# Tuning a minibinder against a fungal TUDOR domain protein

The target is the hypervirulence associated protein TUDOR domain-containing protein from Cryptococcaceae, possibly just one domain of it.

Target sequence: MSAPNKPLQLDPSQIYLQVSHSVSQPPPNPITKTGHQLRYVGQVGELEGEGVWQVIRPDGQVVKRGEEDWTKGEKSVVEEVKKLQGVKGVKVMPEVKQRPKRSEF

Starting minibinder: SEEEEILRELMELIQTYDRLVKEFKAAKKAGKSSKEIERLKKLLRRYFWYIIFYYYYYQNYLKNRQ

In silico complex, binder last:
């Protein structure tokens, strides 16, 4: 929810992580051992220490849901992000193909 | 119409979120318990994502309505 008028425009077919961290800012665009990059997109509204991160493939393309690369690598990437300095938690945002419902978030 | 219902719901979600933001800020200023603050944070995270996905749904609805 970008203040004041327009929500953050994200493509739900892409992979986004909600990352909770104890430091004021995580390192910019960390790279996992699998070669995936995390690109910071923005803060979760007014919540300091809650960030939105986009996942980028080793070849530089944006990871999309259902890709074999992500299907095989998701657990490894998530576990590595959880181990990054200052990270308290990681949630992979769900795929929502129909009219969204509150319970899905 | 269905478009009007979707937009109305999106507007209601945004209004709810704005109220929760005010409530969260007031609770922090008042020194409310960490449990109450965490409850508000969970709601704010939920509505943040709910609105983003709903807005995307609305934009696609308009785009595909032809």
């Amino acid at each position: 929810m970008s203040a004041p008028n327009k929500p953050l425009q994200l493509d739900p077919s892409q992979i986004y992580l909600q990352v909770s961290h104890s430091v004021s800012q995580p390192p910019p665009n960390p790279i996992t051992k699998t070669g995936h990059q995390l690109r910071y997109v923005g803060q979760v509204g007014e919540l300091e220490g809650e960030g939105v991160w986009q996942v980028i493939r080793p070849d530089g393309q944006v990871v999309k849901r259902g890709e074999e690369d992500w299907t095989k690598g998701e657990k490894s990437v998530v576990e590595e992000v959880k181990k990054l300095q200052g990270v308290k938690g990681v949630k992979v945002m769900p795929e929502v193909k129909q009219r969204p419902k509150r319970s899905e978030f | 119409s269905e478009e009007e219902e979707i937009l109305r719901e999106l507007m209601e979600l945004i209004q709810t979120y704005d109220r929760l933001v005010k409530e969260f800020k007031a609770a922090k200023k008042a020194g409310k318990s960490s449990k109450e603050i965490e409850r508000l944070k969970k709601l704010l995270r939920r509505y943040f994502w709910y609105i983003i996905f709903y807005y995307y749904y609305y934009q696609n609805y308009l785009k595909n309505r032809q």

Every structure and binding effect here is a computational prediction, not a measurement.

## The second helix and the target's N-terminal loop

The first step, R19->E/F24->W/I52->A, outperforms the starting design in silico. On the binder's second helix, I52 rested against target L8 and L10. Alanine keeps the L10 contact and adds a backbone-to-backbone hydrogen bond with it, probably because a small side chain lets the chains draw closer. On the first helix, W24 extends phenylalanine's contact with target L47 to E46, while position 19 stays off the interface. Binder Y17 gains a hydrogen bond to the target E46 backbone, and binder K25 loses its salt bridge to that residue. No mutation can take sole credit, and all three carry forward.

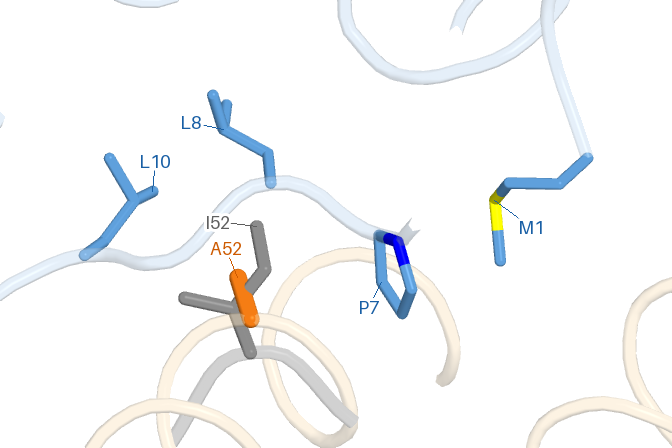
I52->A beside target P7, L8 and L10, with the old side chain in gray, the new one in orange and target residues in blue. In every panel, a dashed line is a polar contact in that particular model; the discussion ignores those that don't recur across predictions.

With V21->I/I51->S/Y55->D, predicted affinity falls sharply. Binder I21 meets target E46 as valine did, but I51 and Y55 both covered target P7. Serine only grazes it, and aspartate instead hydrogen bonds to target Q9. Proline offers a nonpolar ring, so polar replacements plausibly leave it poorly covered.

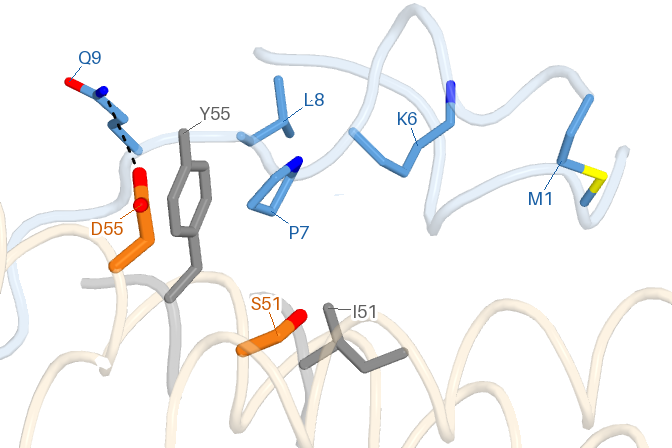
Y55->D and I51->S near target P7, L8 and Q9.

## The aromatic middle of the second helix

R46->M/W49->Y/F53->V/Y55->G underperforms the best design so far in silico, and the binder shifts position. W49 lay among target L10, Y16, Q18, V52, M93 and F105, hydrogen bonding to Q18. Tyrosine bonds to the target P94 backbone instead and leaves much of that patch. V53 retains only target P12 and V96 from phenylalanine's broad footprint, M46 moves from target F105 to P94, and G55 leaves target P7. The smaller side chains seem unable to fill the same surface.

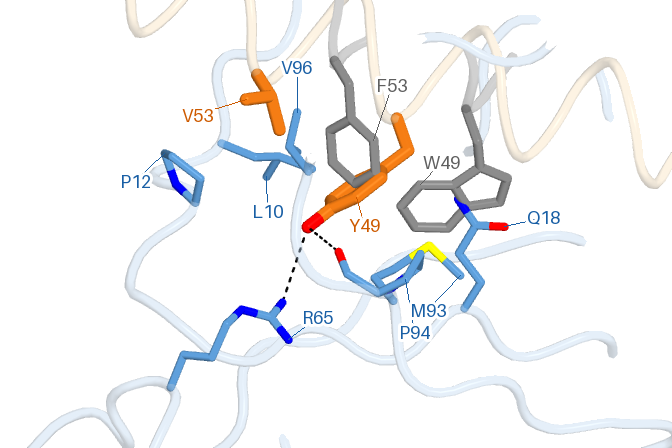
W49->Y and F53->V among target L10, P12, Q18, M93, P94 and V96.

The calculation strongly disfavors R46->H/I51->V/A52->L. Histidine keeps arginine's contact with target F105 and adds a hydrogen bond to its backbone, but the shorter V51 no longer reaches target P7. L52 still touches target L10 yet forfeits the backbone hydrogen bond. As with the original isoleucine, bulk here appears to hold the chains apart.

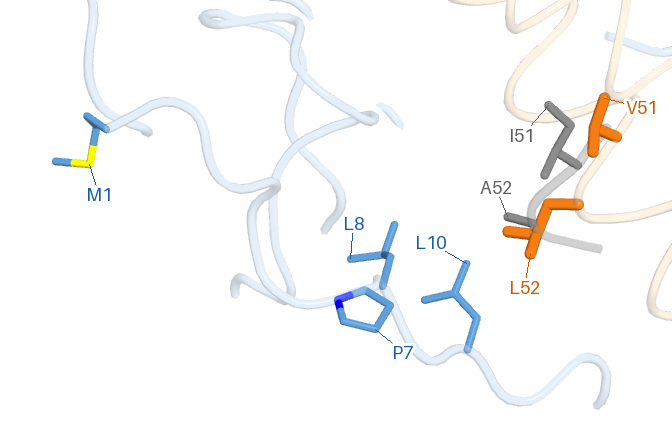
A52->L and I51->V beside target P7, L8 and L10.

Next comes E9->L/I14->F/Y56->F/Y57->W, and predicted affinity falls. Binder L9 trades a salt bridge with target R99 for contact with P100, while F14 stays on target P7. F56 remains against the target's N-terminal loop but lacks the hydroxyl that bonded to D11. W57 abandons tyrosine's place along target Q98, R99 and P100. The added hydrophobic surface apparently does not repay these losses.

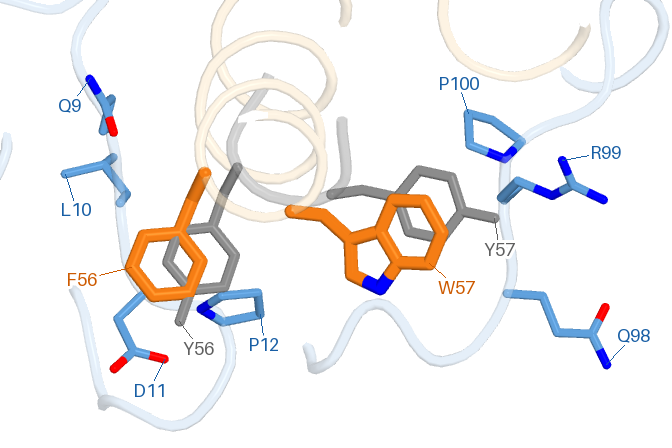
Y56->F and Y57->W with target Q9 to P12 and Q98 to P100.

R45->K/F48->Y/F53->Y leaves predicted affinity about level, and is not carried forward. Lysine preserves the salt bridge to target E50. Y48 stays on target L8, V44 and G45 but loses V52, while Y53 gives up target P12 and Y16 and hydrogen bonds to the P94 backbone. Keeping the charge and the rings seems to preserve what matters.

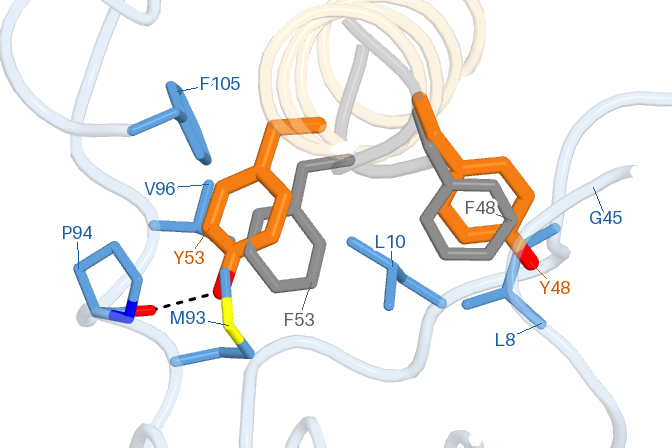
F53->Y and F48->Y near target L8, L10, G45, P94 and V96.

## Contacts around target E46 and P100

Y17->F/D18->L/Y57->K underperforms badly in silico, yielding no reliable docked structure. Binder D18 had no stable target contact. Phenylalanine cannot make Y17's hydrogen bond to the target E46 backbone, and lysine replaces the ring that lay along target Q98 to P100, putting a positive charge where R99 could repel it. Either could contribute, but there are no trustworthy new contacts to inspect.

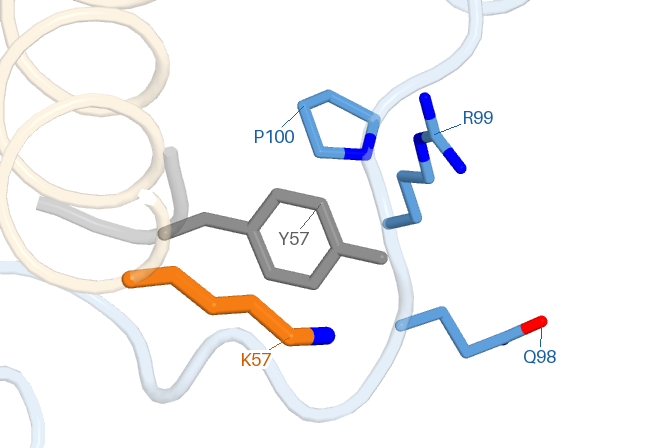
Y57->K alongside target Q98, R99 and P100.

Y17->M/R46->Q/W49->F/Y50->N is disfavored by the calculation. Binder M17 loses the bond to target E46, Q46 leaves target F105, and N50 gives up tyrosine's whole contact with target P100 to R102 and F105. F49 still occupies the hydrophobic patch but, lacking tryptophan's ring NH, cannot hydrogen bond to target Q18. The cost is probably spread across these sites.

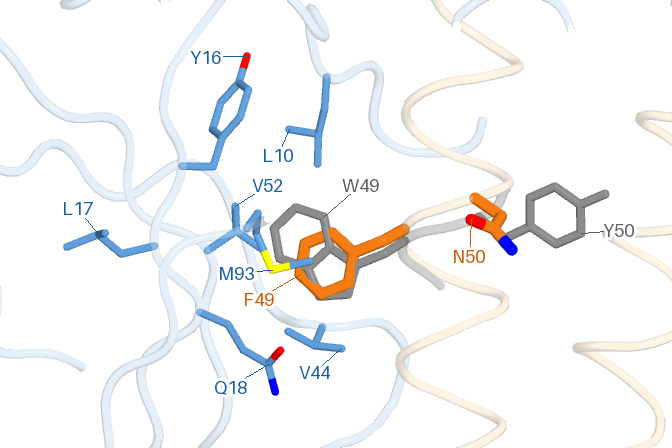
W49->F and Y50->N, with target L10, Y16, Q18, V44, V52 and M93.

Predicted affinity plunges with I6->V/Y17->F/A52->V, and the binder has no dependable placement. I6 only brushed target R99, making the other mutations likelier causes. Position 17 again loses its hydroxyl, and branched valine may crowd the backbone bond to target L10. The binder still docked with M17, so losing the hydroxyl is unlikely to be the whole story.

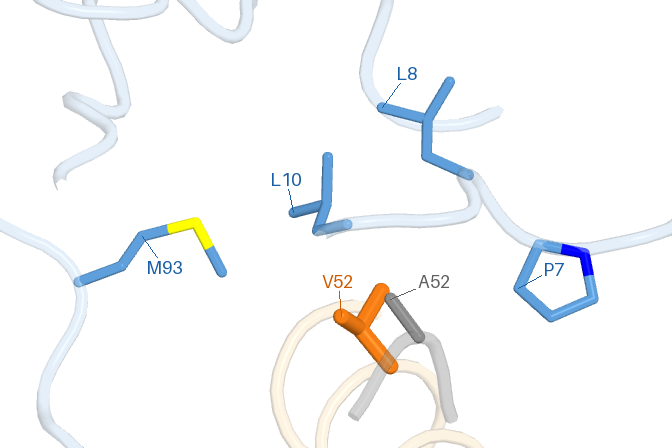
A52->V next to target P7, L8, L10 and M93.

## Both helices along the target's proline-containing loops

L13->Y/T16->I/L20->I/Y55->A is favored by the calculation and becomes the best design so far. Binder L13 only skimmed target R102, whereas tyrosine lies against target R99 and P100 and hydrogen bonds to R99. I16 stays off the interface and I20 just brushes target R102. A55 releases target Q9 but keeps P7, which aspartate and glycine did not, so a methyl group may be enough there. The binder shifts, bringing L43 onto target F105, Y47 onto P100 and Y50 onto V96, while W49 leaves F105. Y13 is a plausible source of the gain, though it is not tested alone. All four mutations carry forward.

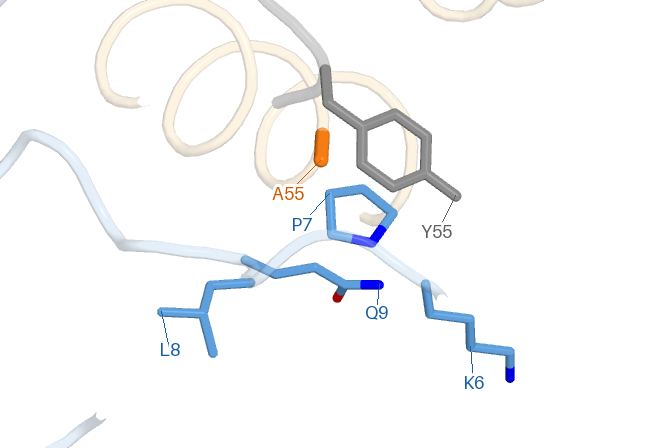
Y55->A beside target K6, P7, L8 and Q9.

For E9->Q/L44->E/R46->Y/Y47->L, predicted affinity drops steeply. Neutral Q9 on the binder loses the salt bridge to target R99, and Y13's hydrogen bond to it goes too. Y46 keeps arginine's contact with target P100, but binder L47 leaves that proline for F105. E44 stays on target L47 and bonds to the E46 backbone, while Y17 loses its own bond there. Placing a carboxylate beside an acidic residue may add to the cost.

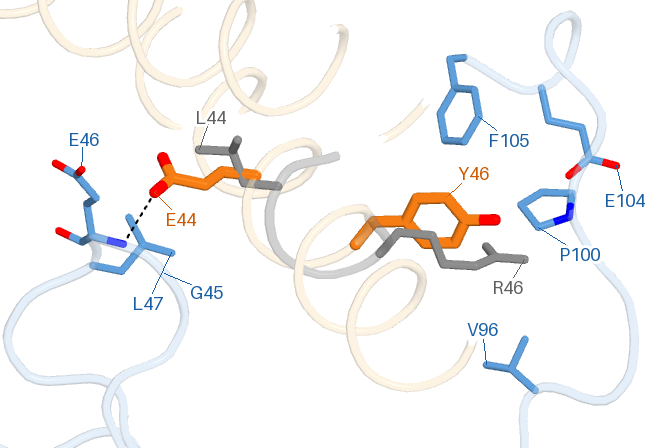
R46->Y and L44->E with target E46, L47, P100 and F105.

The calculation heavily disfavors R46->H/Y47->F/F48->L/A52->P and finds no convincing complex. Binder R46 and Y47 had rested on target P100, and F48 on target L8, V44, G45 and V52. Proline is an obvious suspect, since it tends to kink a helix, here just where the backbone bonds to target L10.

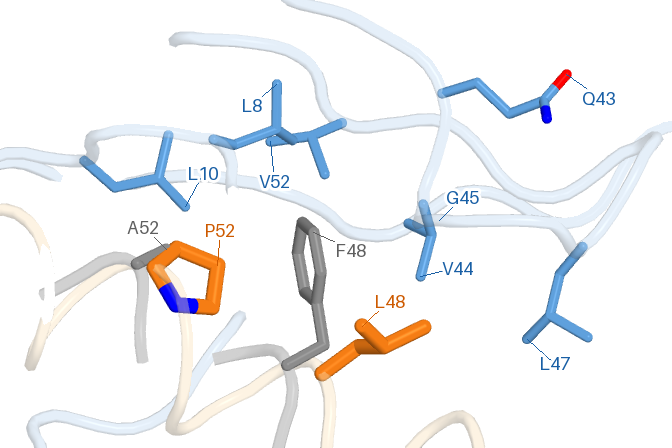
F48->L and A52->P near target L8, L10, V44, G45 and V52.

M11->L/K42->M/Y47->V/I51->Y also underperforms by a wide margin in silico. Binder L11 loses methionine's contact with target M1, position 42 remains away from the target, and Y51 still covers target P7. V47 moves from target P100 to F105, as leucine did, suggesting that a ring suits the proline better. These modest changes do not fully explain so large a drop.

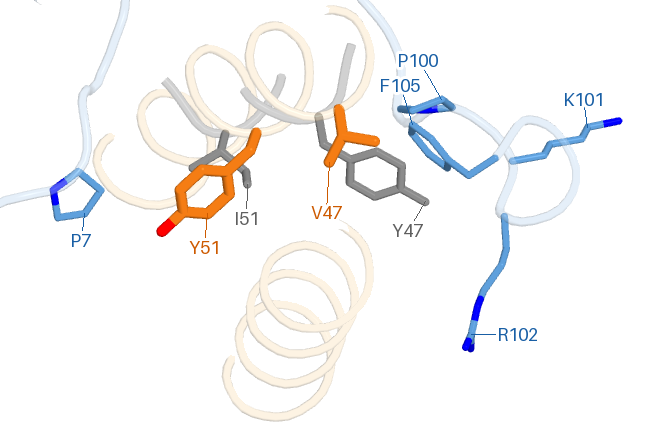
Y47->V and I51->Y with target P7, P100 and F105.

With E9->P/R46->E/Y47->F/F48->L, predicted affinity collapses and no credible binding mode emerges. Proline removes the salt bridge to target R99 and may distort the first helix, while E46 reverses a binder charge beside target P100. Y47->F and F48->L have now appeared together twice with this result. Leucine may underfill the site by target V44 and G45, but each variant also introduces a proline, so the cause stays open.

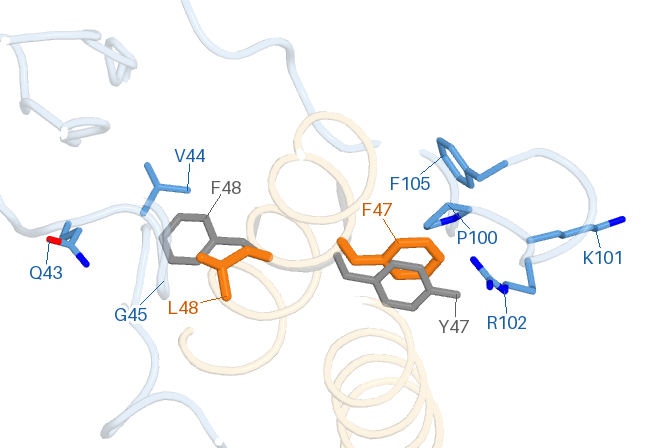
F48->L and Y47->F near target V44, G45, P100 and R102.

## The hydrophobic center and its charged rim

K25->R/W49->L/A52->T/F53->L is strongly disfavored by the calculation, again without a reliable docked structure. Binder K25 hardly met target E46, but the other three positions all pressed on target L10. Shrinking both rings while adding a branched side chain at 52 probably undoes the close fit around that leucine.

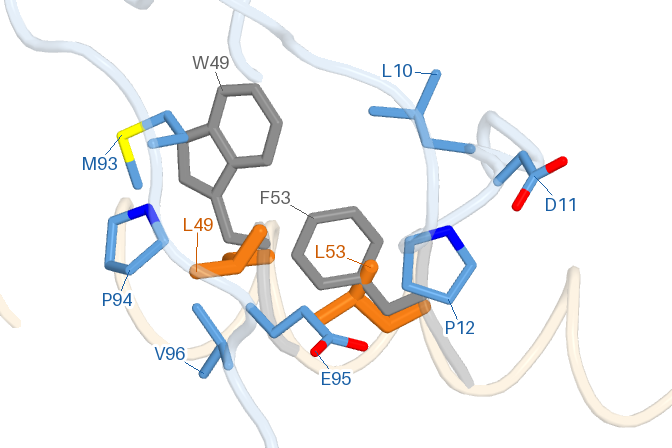
F53->L and W49->L by target L10, P12, M93 and V96, with the variant laid onto the earlier design's pose.

Predicted affinity falls with D18->R/R46->M/Y56->F/Q59->E. Binder R18 makes only a glancing contact with target N5, E59 stays on target Q9, and M46 leaves target P100. F56 keeps tyrosine's packing but again drops the hydrogen bond to target D11. That loss may matter, as may Y13's lost bond to target R99.

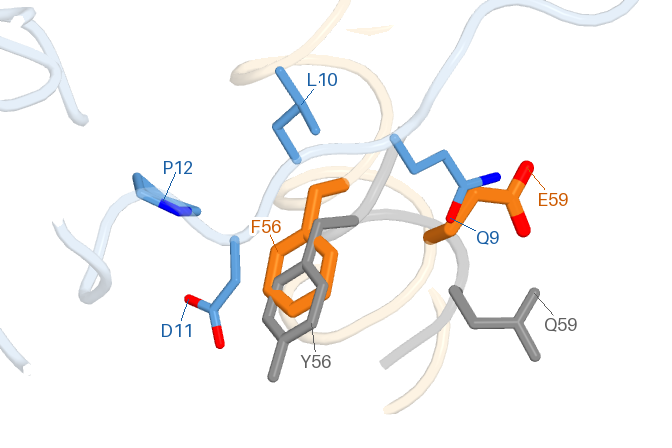
Y56->F and Q59->E along target Q9, L10, D11 and P12.

I14->A/E23->K/K41->E/F53->E underperforms severely in silico. Binder A14 no longer reaches target P7, and the two charge reversals erase salt bridges, from binder E23 to target R102 and from binder K41 to target E50. E53 hydrogen bonds to the target V96 backbone but loses L10 and Y16, among others. A carboxylate is probably a poor substitute for a ring on this largely nonpolar surface.

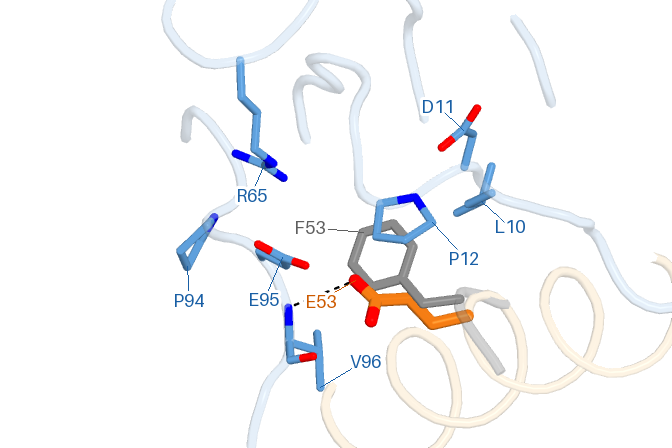
F53->E among target L10, D11, P12, E95 and V96.

The calculation disfavors Q15->R/W49->L/F53->V, which shifts the binder's position. Residue 15 is off the interface in both forms, so the ring replacements are the likely cause. L49 touches target M93, P94 and V96, and V53 only target P12 and V96. Neither reaches target L10 or Y16, and the hydrogen bond to target Q18 is gone. Hydrophobicity without the rings' size seems insufficient.

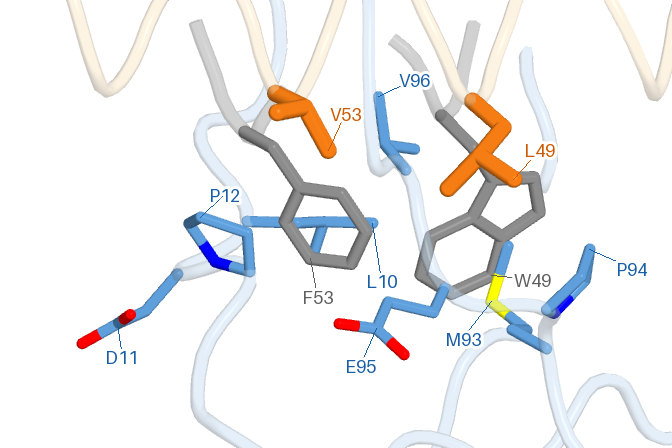
W49->L and F53->V near target L10, P12, M93, P94 and V96.

Y17->N/K25->R/K41->F/A55->V sends predicted affinity far down. Binder N17 loses contact with target E46, though R25 forms a salt bridge to it. F41 stays on target L47 but cannot pair with E50, and V55 remains on target P7. The binder shifts, taking Y13 off target R99 and P100 and I14 off P7. The new salt bridge apparently cannot offset these losses.

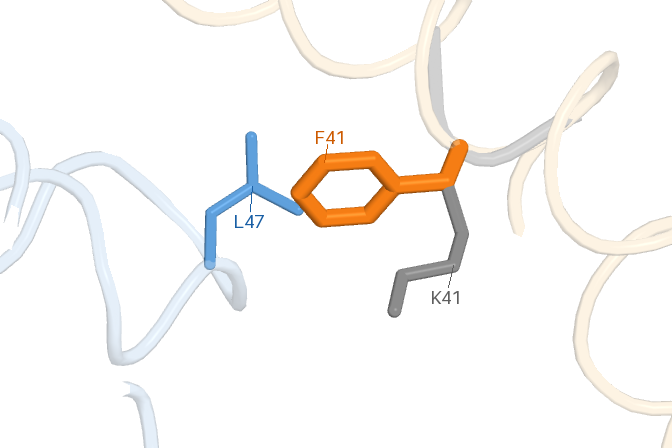
K41->F beside target L47, with the old binder laid onto the new pose.

## What this target wants

The best design overall combines R19->E/F24->W/I52->A with L13->Y/T16->I/L20->I/Y55->A. It far outperforms the start in silico, and its interface is predicted with confidence.

Final minibinder: SEEEEILRELMEYIQIYDEIVKEWKAAKKAGKSSKEIERLKKLLRRYFWYIAFYAYYYQNYLKNRQ

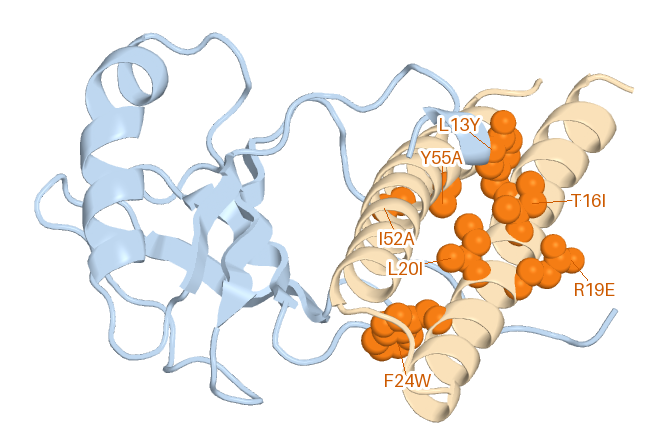
The whole final complex, with the target in pale blue, the binder in pale orange and side chains that differ from the start as orange spheres.

Because mutations came in groups, preferences at single positions are inferences. The predictions favor an aromatic core on the binder's second helix: F48 against target V44, G45 and V52, W49 over target L10, Y16 and M93 with a hydrogen bond to Q18, and F53 across target L10, P12 and V96. Tyrosine appears tolerated at 48 and 53. Beside these rings, they favor alanine at 52, allowing a backbone bond to target L10, and nonpolar cover for target P7 from I14, I51 and A55.

Around that core, the predictions favor tyrosines. Binder Y13, Y17 and Y56 hydrogen bond to target R99, the E46 backbone and D11 respectively, while Y47 and Y50 rest on target P100. Binder W24 covers target E46 and L47. At the rim, the favored charges are complementary: binder E9 and E23 face target R99 and R102, and binder K41 and R45 face target E50.

The calculation disfavors designs that shrink the core rings, enlarge residue 52, strip those tyrosine hydroxyls, put polar groups against target P7, remove or reverse the paired charges, or place proline within a helix.